Client: The target is a glutaredoxin domain-containing protein from Cytophagales: MQKLKPLLYGTDWCPKTTGFRNYFQLMGISYEYFNVEKDPDAEQAVKDMNNGKIKFPMVVIGEKKLKNPSIQDLNIALNSYGLLTQEAE

The starting antibody Fv, numbered sequentially along each chain, is: VH: QVQLVQSGAEVKKPGASVKVSCKASGYTFTDEYIEWVRQAPRQGLEWMGEIFAFDATSRLNQKFKDRVTMTRDTSTSTVYMELSSLRSEDTAVYYCARSDDQTDFEYWGQGTLVTVSS VL: DIVMTQTPLSLSVTPGQPASISCRSSQSLLFGHGSVLFYWYLHKPGQPPQLLIYEVSNRASGVPDRFSGSGSGTDFTLKISRVEAEDVGVYYCMQSSKEQATFGGGTKVEIK

Predicted structure:
């Protein structure tokens, strides 16, 4: 069974995007990063999720679309998809 | 109601440092980043940098990177901006600000006047 | 860094007359492939700054339709179709399309 991966949309220079990347790495969570400045499909995906407006970071976990989430909201979503296991280091 | 309350005015001599505080309330402090902006007399606003309160990840204006340090204390919901090696041209009002969901620089502190004179 | 140049520096307007404020960037403000993260703010005396226009031309919630924004590339304009007493203050443009966010120098608007 393939494990669901969070999709992170942001920019290389945004501190909150970087903070989320650091958090995923610290927690041992495999994720995919999309640069919305460099990737036109990523830019469009964010606009489609946000009424045509650019906003980042955005996190997609399965069916959940998290617009500029808090770490708490991110953890709730991660946990609901079984991605917050305490065996990860 | 997001509130940003800054420390009081400072008078400094050239070569000194200043540390301005910004206490946040009305939201979960670690959820967002805080920006620092300054305005010299009769000049426009100048962005200095931002800090993500969760882990202190920051991005600094390259003009200031060697002289600016941004930190935070999550127990007091406070960010700090320290500017070192002060010059007379650093005389300005220093603001902290926070962006909202769809907008940048939505909430502003009251400003902190820093005067650098010999 | 992107320099944002506003003109005029100040503007004295007869009530009910139009006003126009220009902001020119030293470089194109295109973010990625179609977005321009360009904003207008009003700083009224004794109040925190207020967002008026986001992403070039979108009015923020509660902003009267007499305010309109336009522009592309390096040239941007805020128009007030009929200036009212409550519109007094300093107007700032700002861009966050590039890594270093920058503001314009401000345009003070007063009523004659």
């Amino acid at each position: 069974m393939q494990k669901l991966k969070p999709l992170l949309y942001g920019t290389d220079w945004c501190p909150k995007t970087t903070g989320f990347r650091n958090y995923f790495q610290l927690m041992g969570i495999s994720y995919e990063y999309f640069n919305v400045e460099k990737d036109p499909d990523a830019e469009q995906a964010v606009k489609d999720m946000n009424n045509g407006k650019i906003k980042f970071p955005m996190v997609v976990i399965g069916e959940k679309k998290l617009k500029n989430p808090s770490i708490q909201d991110l953890n709730i979503a991660l946990n609901s998809y079984g991605l917050l296991t305490q065996e990860a280091e | 109601q997001v509130q940003l309350v800054q420390s009081g005015a400072e008078v400094k001599k050239p070569g000194a440092s200043v540390k301005v505080s910004c206490k946040a309330s009305g939201y979960t402090f670690t959820d967002e980043y805080i920006e620092w902006v300054r305005q010299a007399p009769r000049q426009g606003l100048e962005w200095m940098g931002e800090i993500f309160a969760f882990d202190a990840t920051s991005r600094l204006n390259q003009k200031f990177k060697d002289r600016v340090t941004m930190t935070r204390d999550t127990s007091t919901s406070t960010v700090y901006m320290e500017l070192s090696s002060l010059r007379s041209e650093d005389t300005a009002v220093y603001y902290c600000a926070r962006s909202d969901d769809q907008t940048d620089f939505e909430y502003w502190g009251q400003g902190t006047l820093v005067t650098v004179s010999s | 860094d992107i320099v944002m140049t506003q003109t005029p520096l100040s503007l004295s307007v007869t009530p009910g007359q139009p006003a126009s404020i220009s902001c020119r960037s030293s470089q194109s403000l295109l973010f990625g492939h179609g977005s321009v993260l360009f904003y207008w703010y009003l700083h009224k005396p004794g109040q925190p700054p207020q967002l008026l226009i986001y992403e070039v031309s979108n009015r923020a919630s509660g902003v009267p339709d007499r305010f309109s924004g336009s522009g592309s590339g390096t040239d941007f304009t805020l128009k007030i179709s009929r200036v009212e007493a409550e519109d007094v203050g300093v107007y700032y443009c700002m861009q966050s399309s590039k890594e270093q966010a920058t503001f314009g120098g401000g345009t003070k608007v007063e009523i004659k």

Consultant: Nothing here is measured; all structures and binding outcomes are computed predictions.

Client: Does VL L37F undermine what the starting design already does well against the target?

Consultant: No, it builds on it, with a large predicted gain. This CDR-L1 position rests against target I54 as either leucine or phenylalanine, so the broader, flatter ring presumably covers that hydrophobic side chain better. Nearby VL S35 loses its hydrogen bonds to target E43 and K47, which suggests they are dispensable. This design becomes the incumbent.

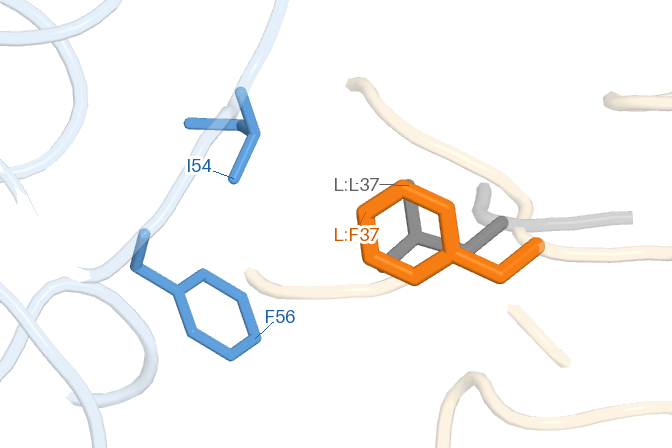
VL L37F beside target I54 and F56, with the old side chain gray, the new one orange and target residues blue. These views use one predicted model apiece and draw its polar contacts as dashes; a bond that most other predictions lack is treated as absent in the text.

Client: Does the VL F37I design lose affinity for the target?

Consultant: Yes, predicted affinity is lost. Isoleucine keeps target I54 and adds F56, and VL S35 regains a hydrogen bond to target E43, so the contacts alone don't explain the drop. Since leucine and isoleucine both trail phenylalanine, the site seems to prefer a ring to a branched chain. VL F37 stays.

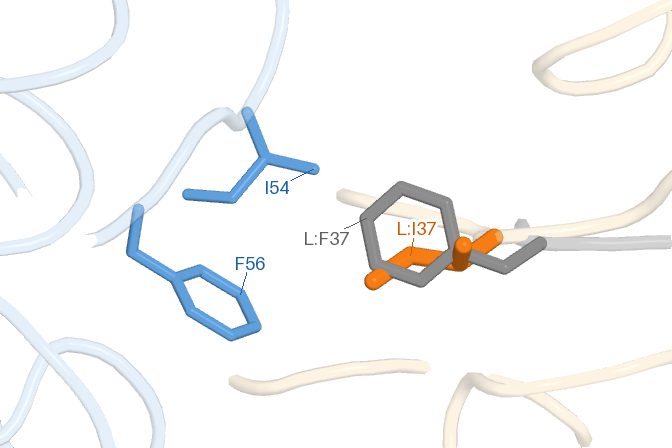
VL F37I with target I54 and F56.

Client: Suppose VL S35R is introduced. What happens to binding?

Consultant: It is predicted to weaken sharply. Arginine keeps serine's contact with target I54 and adds a hydrogen bond to its backbone. Elsewhere, though, VH E32 loses its salt bridge to target K16, VH D101 its backbone hydrogen bond to target K55, and VL H33 its contact with target P40. A long, positive side chain among the target's lysines may push the whole interface out of position.

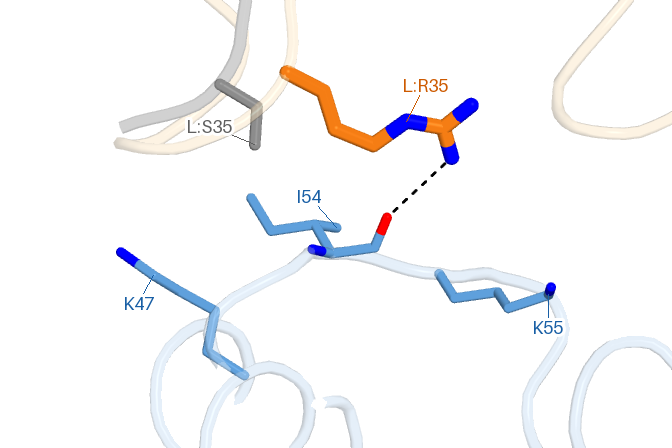
VL S35R with target K47, I54 and K55.

Client: Can you tell me whether VL F31N damages the interface?

Consultant: Yes, predicted binding suffers badly. In CDR-L1, the phenylalanine nestles among target T11, W13, V36, E37, I54 and F56. With asparagine, the complex cannot be placed reliably, so its contacts are unknown. A small polar amide probably cannot fill this largely hydrophobic patch.

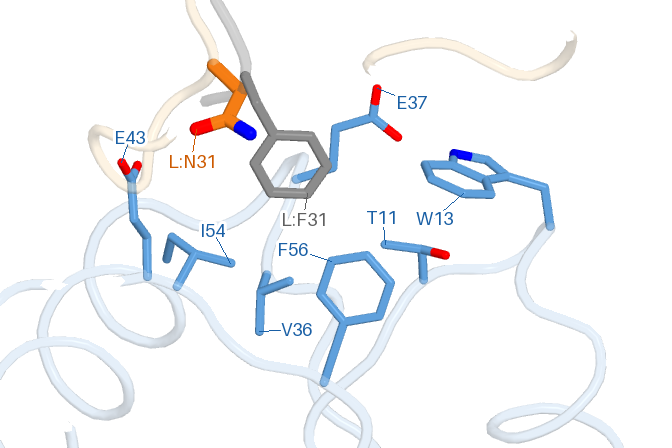
VL F31N laid onto the earlier design's pose, amid target residues including W13, V36, I54 and F56.

Client: Is it correct to say that VH F52E outperforms the incumbent?

Consultant: No, it is predicted to underperform by a wide margin. The CDR-H2 phenylalanine lies along a target helix at P15, K16, G19 and F20, whereas the glutamate design yields no trustworthy arrangement. Burying a charge in place of the ring is likely costly, even with target K16 nearby.

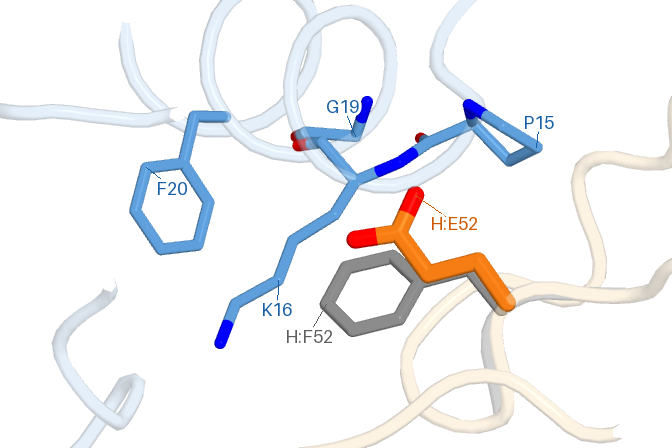
VH F52E laid onto the earlier design's pose, with target P15, K16, G19 and F20.

Client: Does VH Y33L undermine what the incumbent does well?

Consultant: No, it builds on it, improving predicted binding. The CDR-H1 tyrosine only grazes target K16, while leucine settles against target P15, as does VH R59. VH E32 gives up a hydrogen bond to target N68. The smaller, nonpolar side chain seems a better match for the proline ring, and the swap is carried forward.

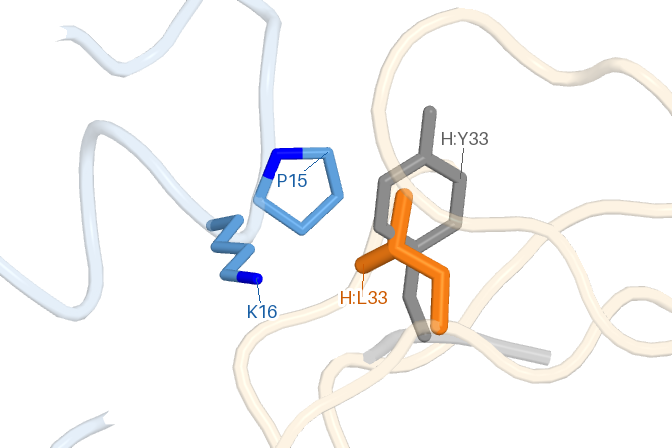
VH Y33L with target P15 and K16.

Client: Does the VL G32Y design lose affinity?

Consultant: Yes, predicted affinity falls steeply. Glycine skims target E37 and E43, and tyrosine presses against E43. Meanwhile, VL H33 shifts from target P40 to K47, and VL F37 loses target I54. The added bulk, or the loss of glycine's backbone freedom, may displace CDR-L1 from its hydrophobic patch.

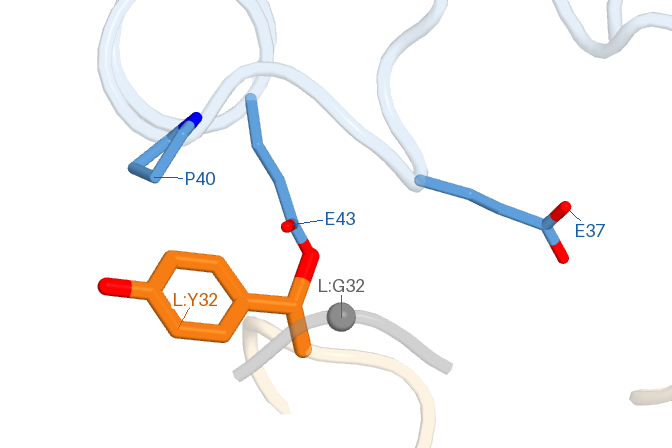
VL G32Y with target E37, P40 and E43.

Client: Suppose VH E32R and VL N58R go in together. What happens to binding?

Consultant: Little change is predicted. VH E32 only brushes target K16 and N68, and VL N58, in CDR-L2, is just as marginal at target K53. Each arginine puts a positive charge near one of those lysines. That should be repulsive, but flexible side chains in such loose contact may accommodate it. The incumbent stays.

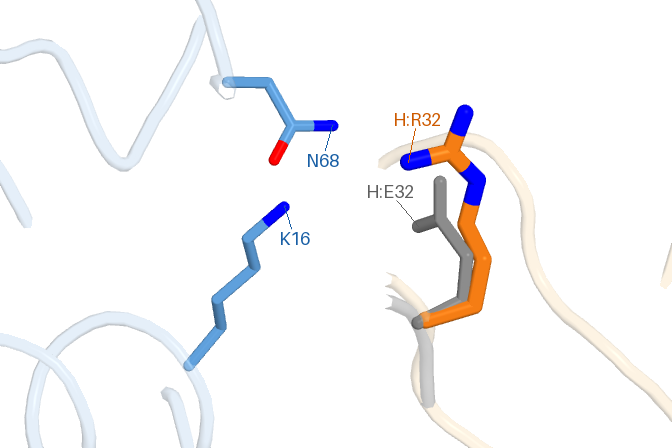
VH E32R with target K16 and N68.

Client: Can you tell me whether VH F54R with VL N58V damages the interface?

Consultant: Yes, binding is expected to suffer. VH F54, in CDR-H2, leans on target Y23 and I71; arginine keeps I71 and hydrogen-bonds to the target's P69 backbone, but loses Y23. VH F52 also loses target F20. The VL valine makes no lasting contact. Losing the aromatic ring seems the likelier cause, though the swaps are not separated.

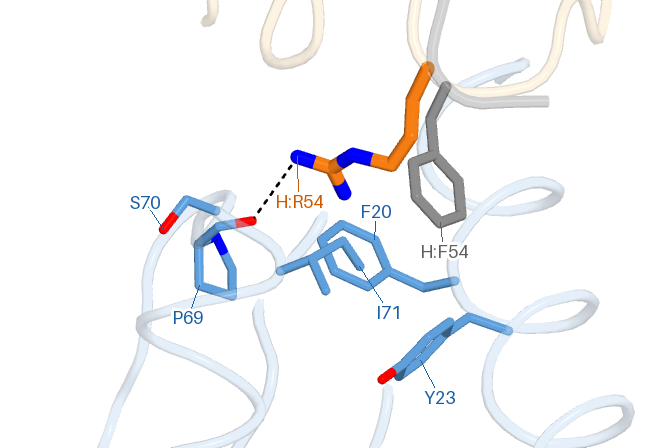
VH F54R with target F20, Y23, P69, S70 and I71.

Client: Is it correct to say that VH F105D outperforms the incumbent?

Consultant: No, predicted performance is on par. Neither residue at this CDR-H3 position steadily engages the target, which may be why such a drastic change in chemistry matters so little. VH D101 gains a hydrogen bond to target N68 without evident benefit, and the swap is not kept.

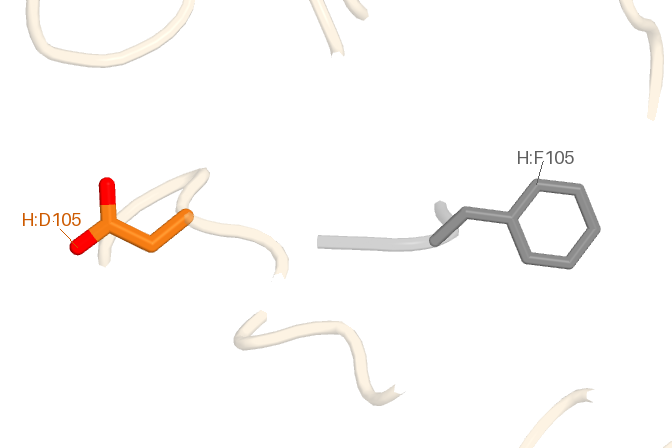
VH F105D, with the old binder laid onto the new pose and no target residue close enough to draw.

Client: Do VH S58T and VL E99P undermine the incumbent's strengths?

Consultant: No, the design keeps pace in the predictions. Threonine, like serine, scarcely reaches target P15. In CDR-L3, proline meets target W13 as glutamate does, suggesting that this contact needs no charge. VH D101 picks up contacts with target K55 and F56, yet the incumbent stands.

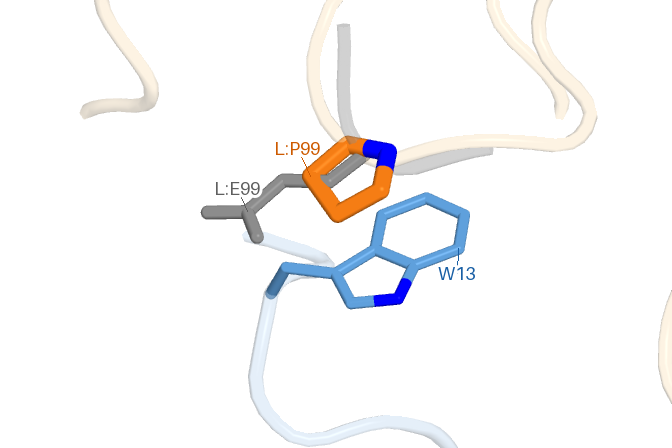
VL E99P with target W13.

Client: Does the design with VH E50R and VH F52L lose affinity?

Consultant: Yes, the predicted loss is large. Arginine retains glutamate's contact with target P15, but leucine reaches only P15, giving up the ring's hold on target K16, G19 and F20. VH T57 also loses target T18, and VH R59 loses target W13 and P15. A new salt bridge from VL K98 to target E37 doesn't compensate. CDR-H2 appears to loosen from the helix, and either swap could contribute.

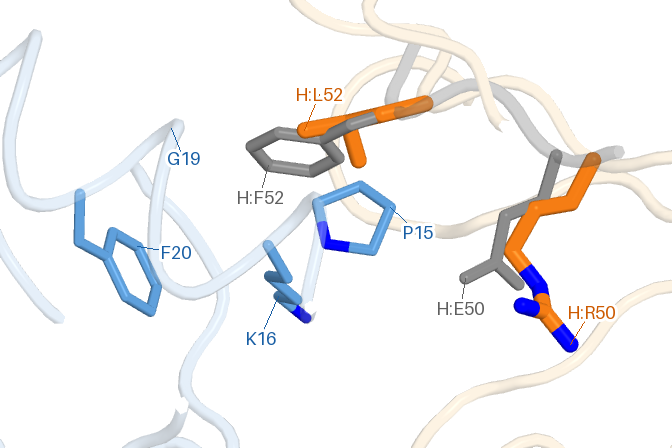
VH F52L and VH E50R with target P15, K16, G19 and F20.

Client: Suppose VL F31Y is introduced. What happens to binding?

Consultant: It is expected to weaken. Tyrosine keeps target V36, E37, I54 and F56 but loses T11 and W13. VL H33 loses its contact with target P40 and a hydrogen bond to target E43, while VL S35 gains one to the target's I54 backbone. The ring probably preserves much of the fit that asparagine lacks, but the hydroxyl seems hard to accommodate.

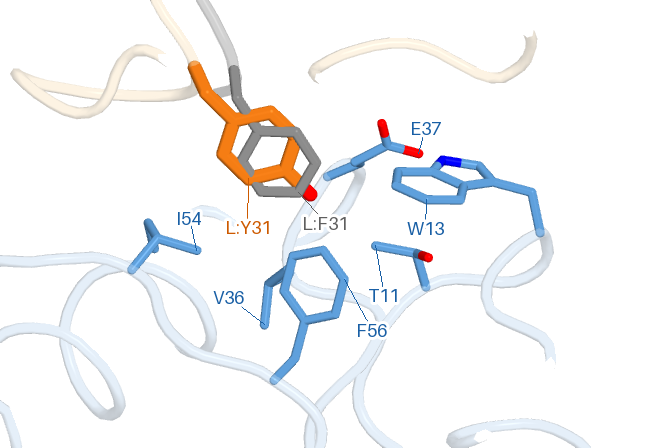
VL F31Y with target T11, W13, V36, E37, I54 and F56.

Client: Can you tell me whether VH T30I with VH D55N damages the interface?

Consultant: No, the pair benefits predicted binding. In CDR-H1, threonine has no stable contact, whereas isoleucine reaches hydrophobic target I71. In CDR-H2, aspartate hovers by target G19 and N22, whereas asparagine sits against G19 and hydrogen-bonds to its backbone, plausibly because an amide can donate a bond that a carboxylate cannot. VH D31 and T57 gain bonds to the target backbone at I71 and P15 respectively, while VH R59 loses one at target W13. Neither swap can take sole credit, and both enter the incumbent.

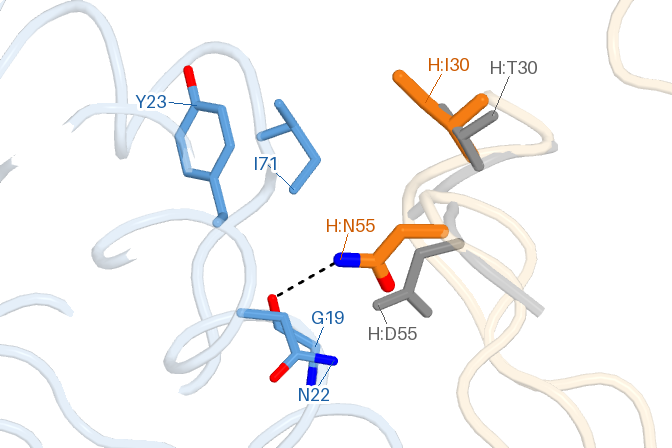
VH D55N and VH T30I with target G19, N22, Y23 and I71.

Client: Is it correct to say that VL S97I outperforms this incumbent?

Consultant: No, the two are computed to be on par. Serine in CDR-L3 lightly touches target W13, and isoleucine only skirts W13 and E37. VH Q102 gains contact with target F56, while VL F31 loses target T11 and W13, and VH D101 loses its bond to target N68. The extra bulk apparently finds little to cover, and serine stays.

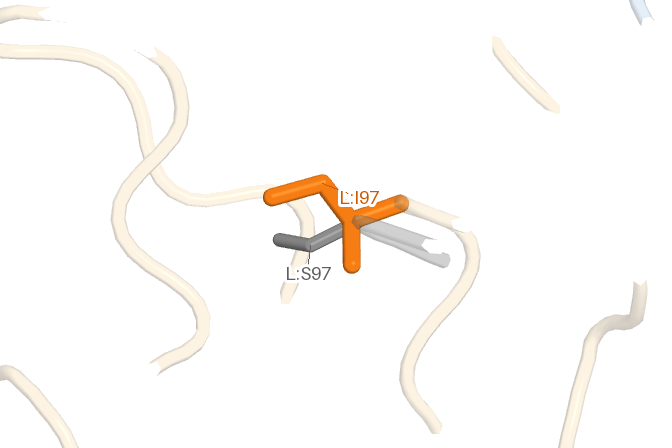
VL S97I, with no target residue close enough to draw.

Client: Does VL E99D undermine what the incumbent does well?

Consultant: No, it is predicted to keep pace. The shorter acid still lies against target W13. VH Q102 again gains contact with target F56 as VH D101 loses its bond to target N68. With glutamate, aspartate and proline all meeting the tryptophan, the position looks permissive. The incumbent is unchanged.

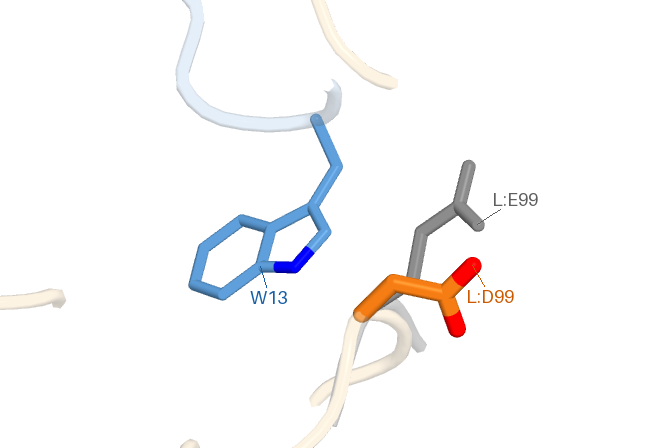
VL E99D with target W13.

Client: Does the VH Q102D design lose affinity?

Consultant: No, predicted affinity is preserved. The CDR-H3 glutamine hydrogen-bonds to the backbone of target F56, and aspartate instead forms a salt bridge with target K55. One polar interaction seems to replace another of similar worth, so glutamine stays.

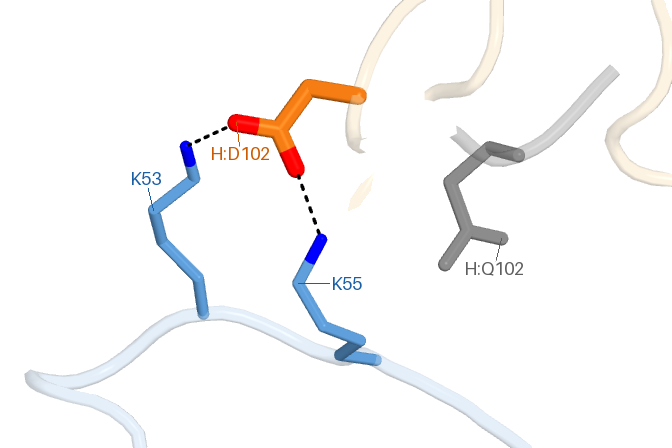
VH Q102D with target K53 and K55, the old binder laid onto the new pose.

Client: Suppose VH Q102E is introduced instead. What happens to binding?

Consultant: Hardly any change is expected. Glutamate gives up the backbone bond to target F56 and makes only glancing contact with target K53 and K55. Since it fares as well with neither that bond nor a salt bridge, both probably contribute little. The swap is not kept.

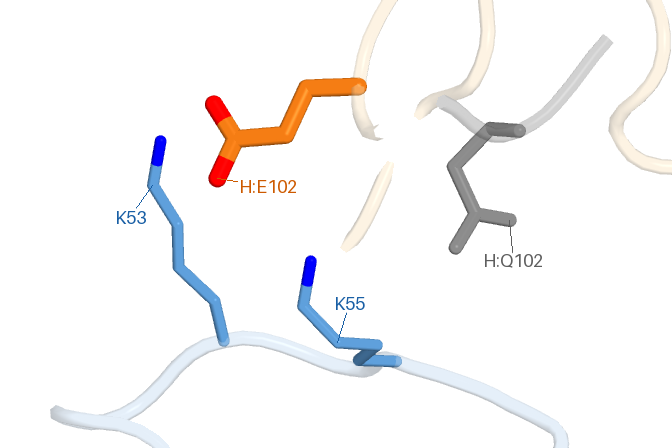
VH Q102E with target K53 and K55, the old binder laid onto the new pose.

Client: Which design is best overall?

Consultant: The one carrying VL L37F with VH T30I, Y33L and D55N. It is predicted to bind far better than the start, and its interface is modelled with confidence: VH: QVQLVQSGAEVKKPGASVKVSCKASGYTFIDELIEWVRQAPRQGLEWMGEIFAFNATSRLNQKFKDRVTMTRDTSTSTVYMELSSLRSEDTAVYYCARSDDQTDFEYWGQGTLVTVSS VL: DIVMTQTPLSLSVTPGQPASISCRSSQSLLFGHGSVFFYWYLHKPGQPPQLLIYEVSNRASGVPDRFSGSGSGTDFTLKISRVEAEDVGVYYCMQSSKEQATFGGGTKVEIK

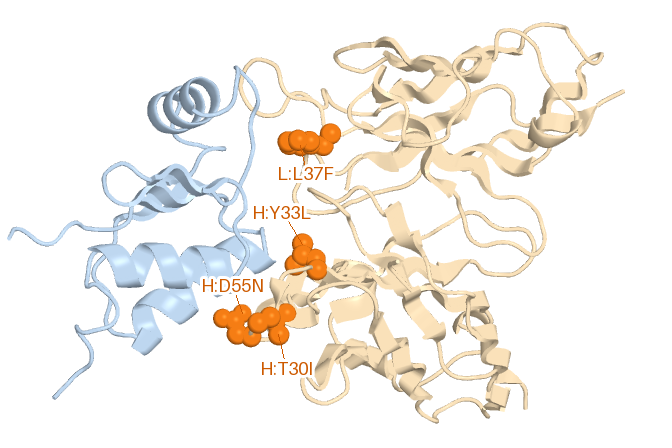
The whole final complex, with the target pale blue, the binder pale orange and side chains that differ from the start as orange spheres.

Client: What does this target want from a binder?

Consultant: The predictions favor close, mostly hydrophobic coverage of two surfaces. Around target I54 and F56, they favor phenylalanine at VL 31 and VL 37, with small residues at VL 32 and VL 35. Along the target helix from P15 to Y23, and at neighbouring I71, they favor phenylalanine at VH 52, probably another at VH 54, and leucine at VH 33. Isoleucine at VH 30 and asparagine at VH 55 help as a pair. VH 102, VH 105, VL 97 and VL 99 tolerate the swaps tried without gaining from them.

The predictions argue against trading the interface phenylalanines for smaller or charged residues, adding a hydroxyl at VL 31, or crowding the small positions of CDR-L1. They tend to reward a snug fit more than an extra salt bridge or hydrogen bond at the edge.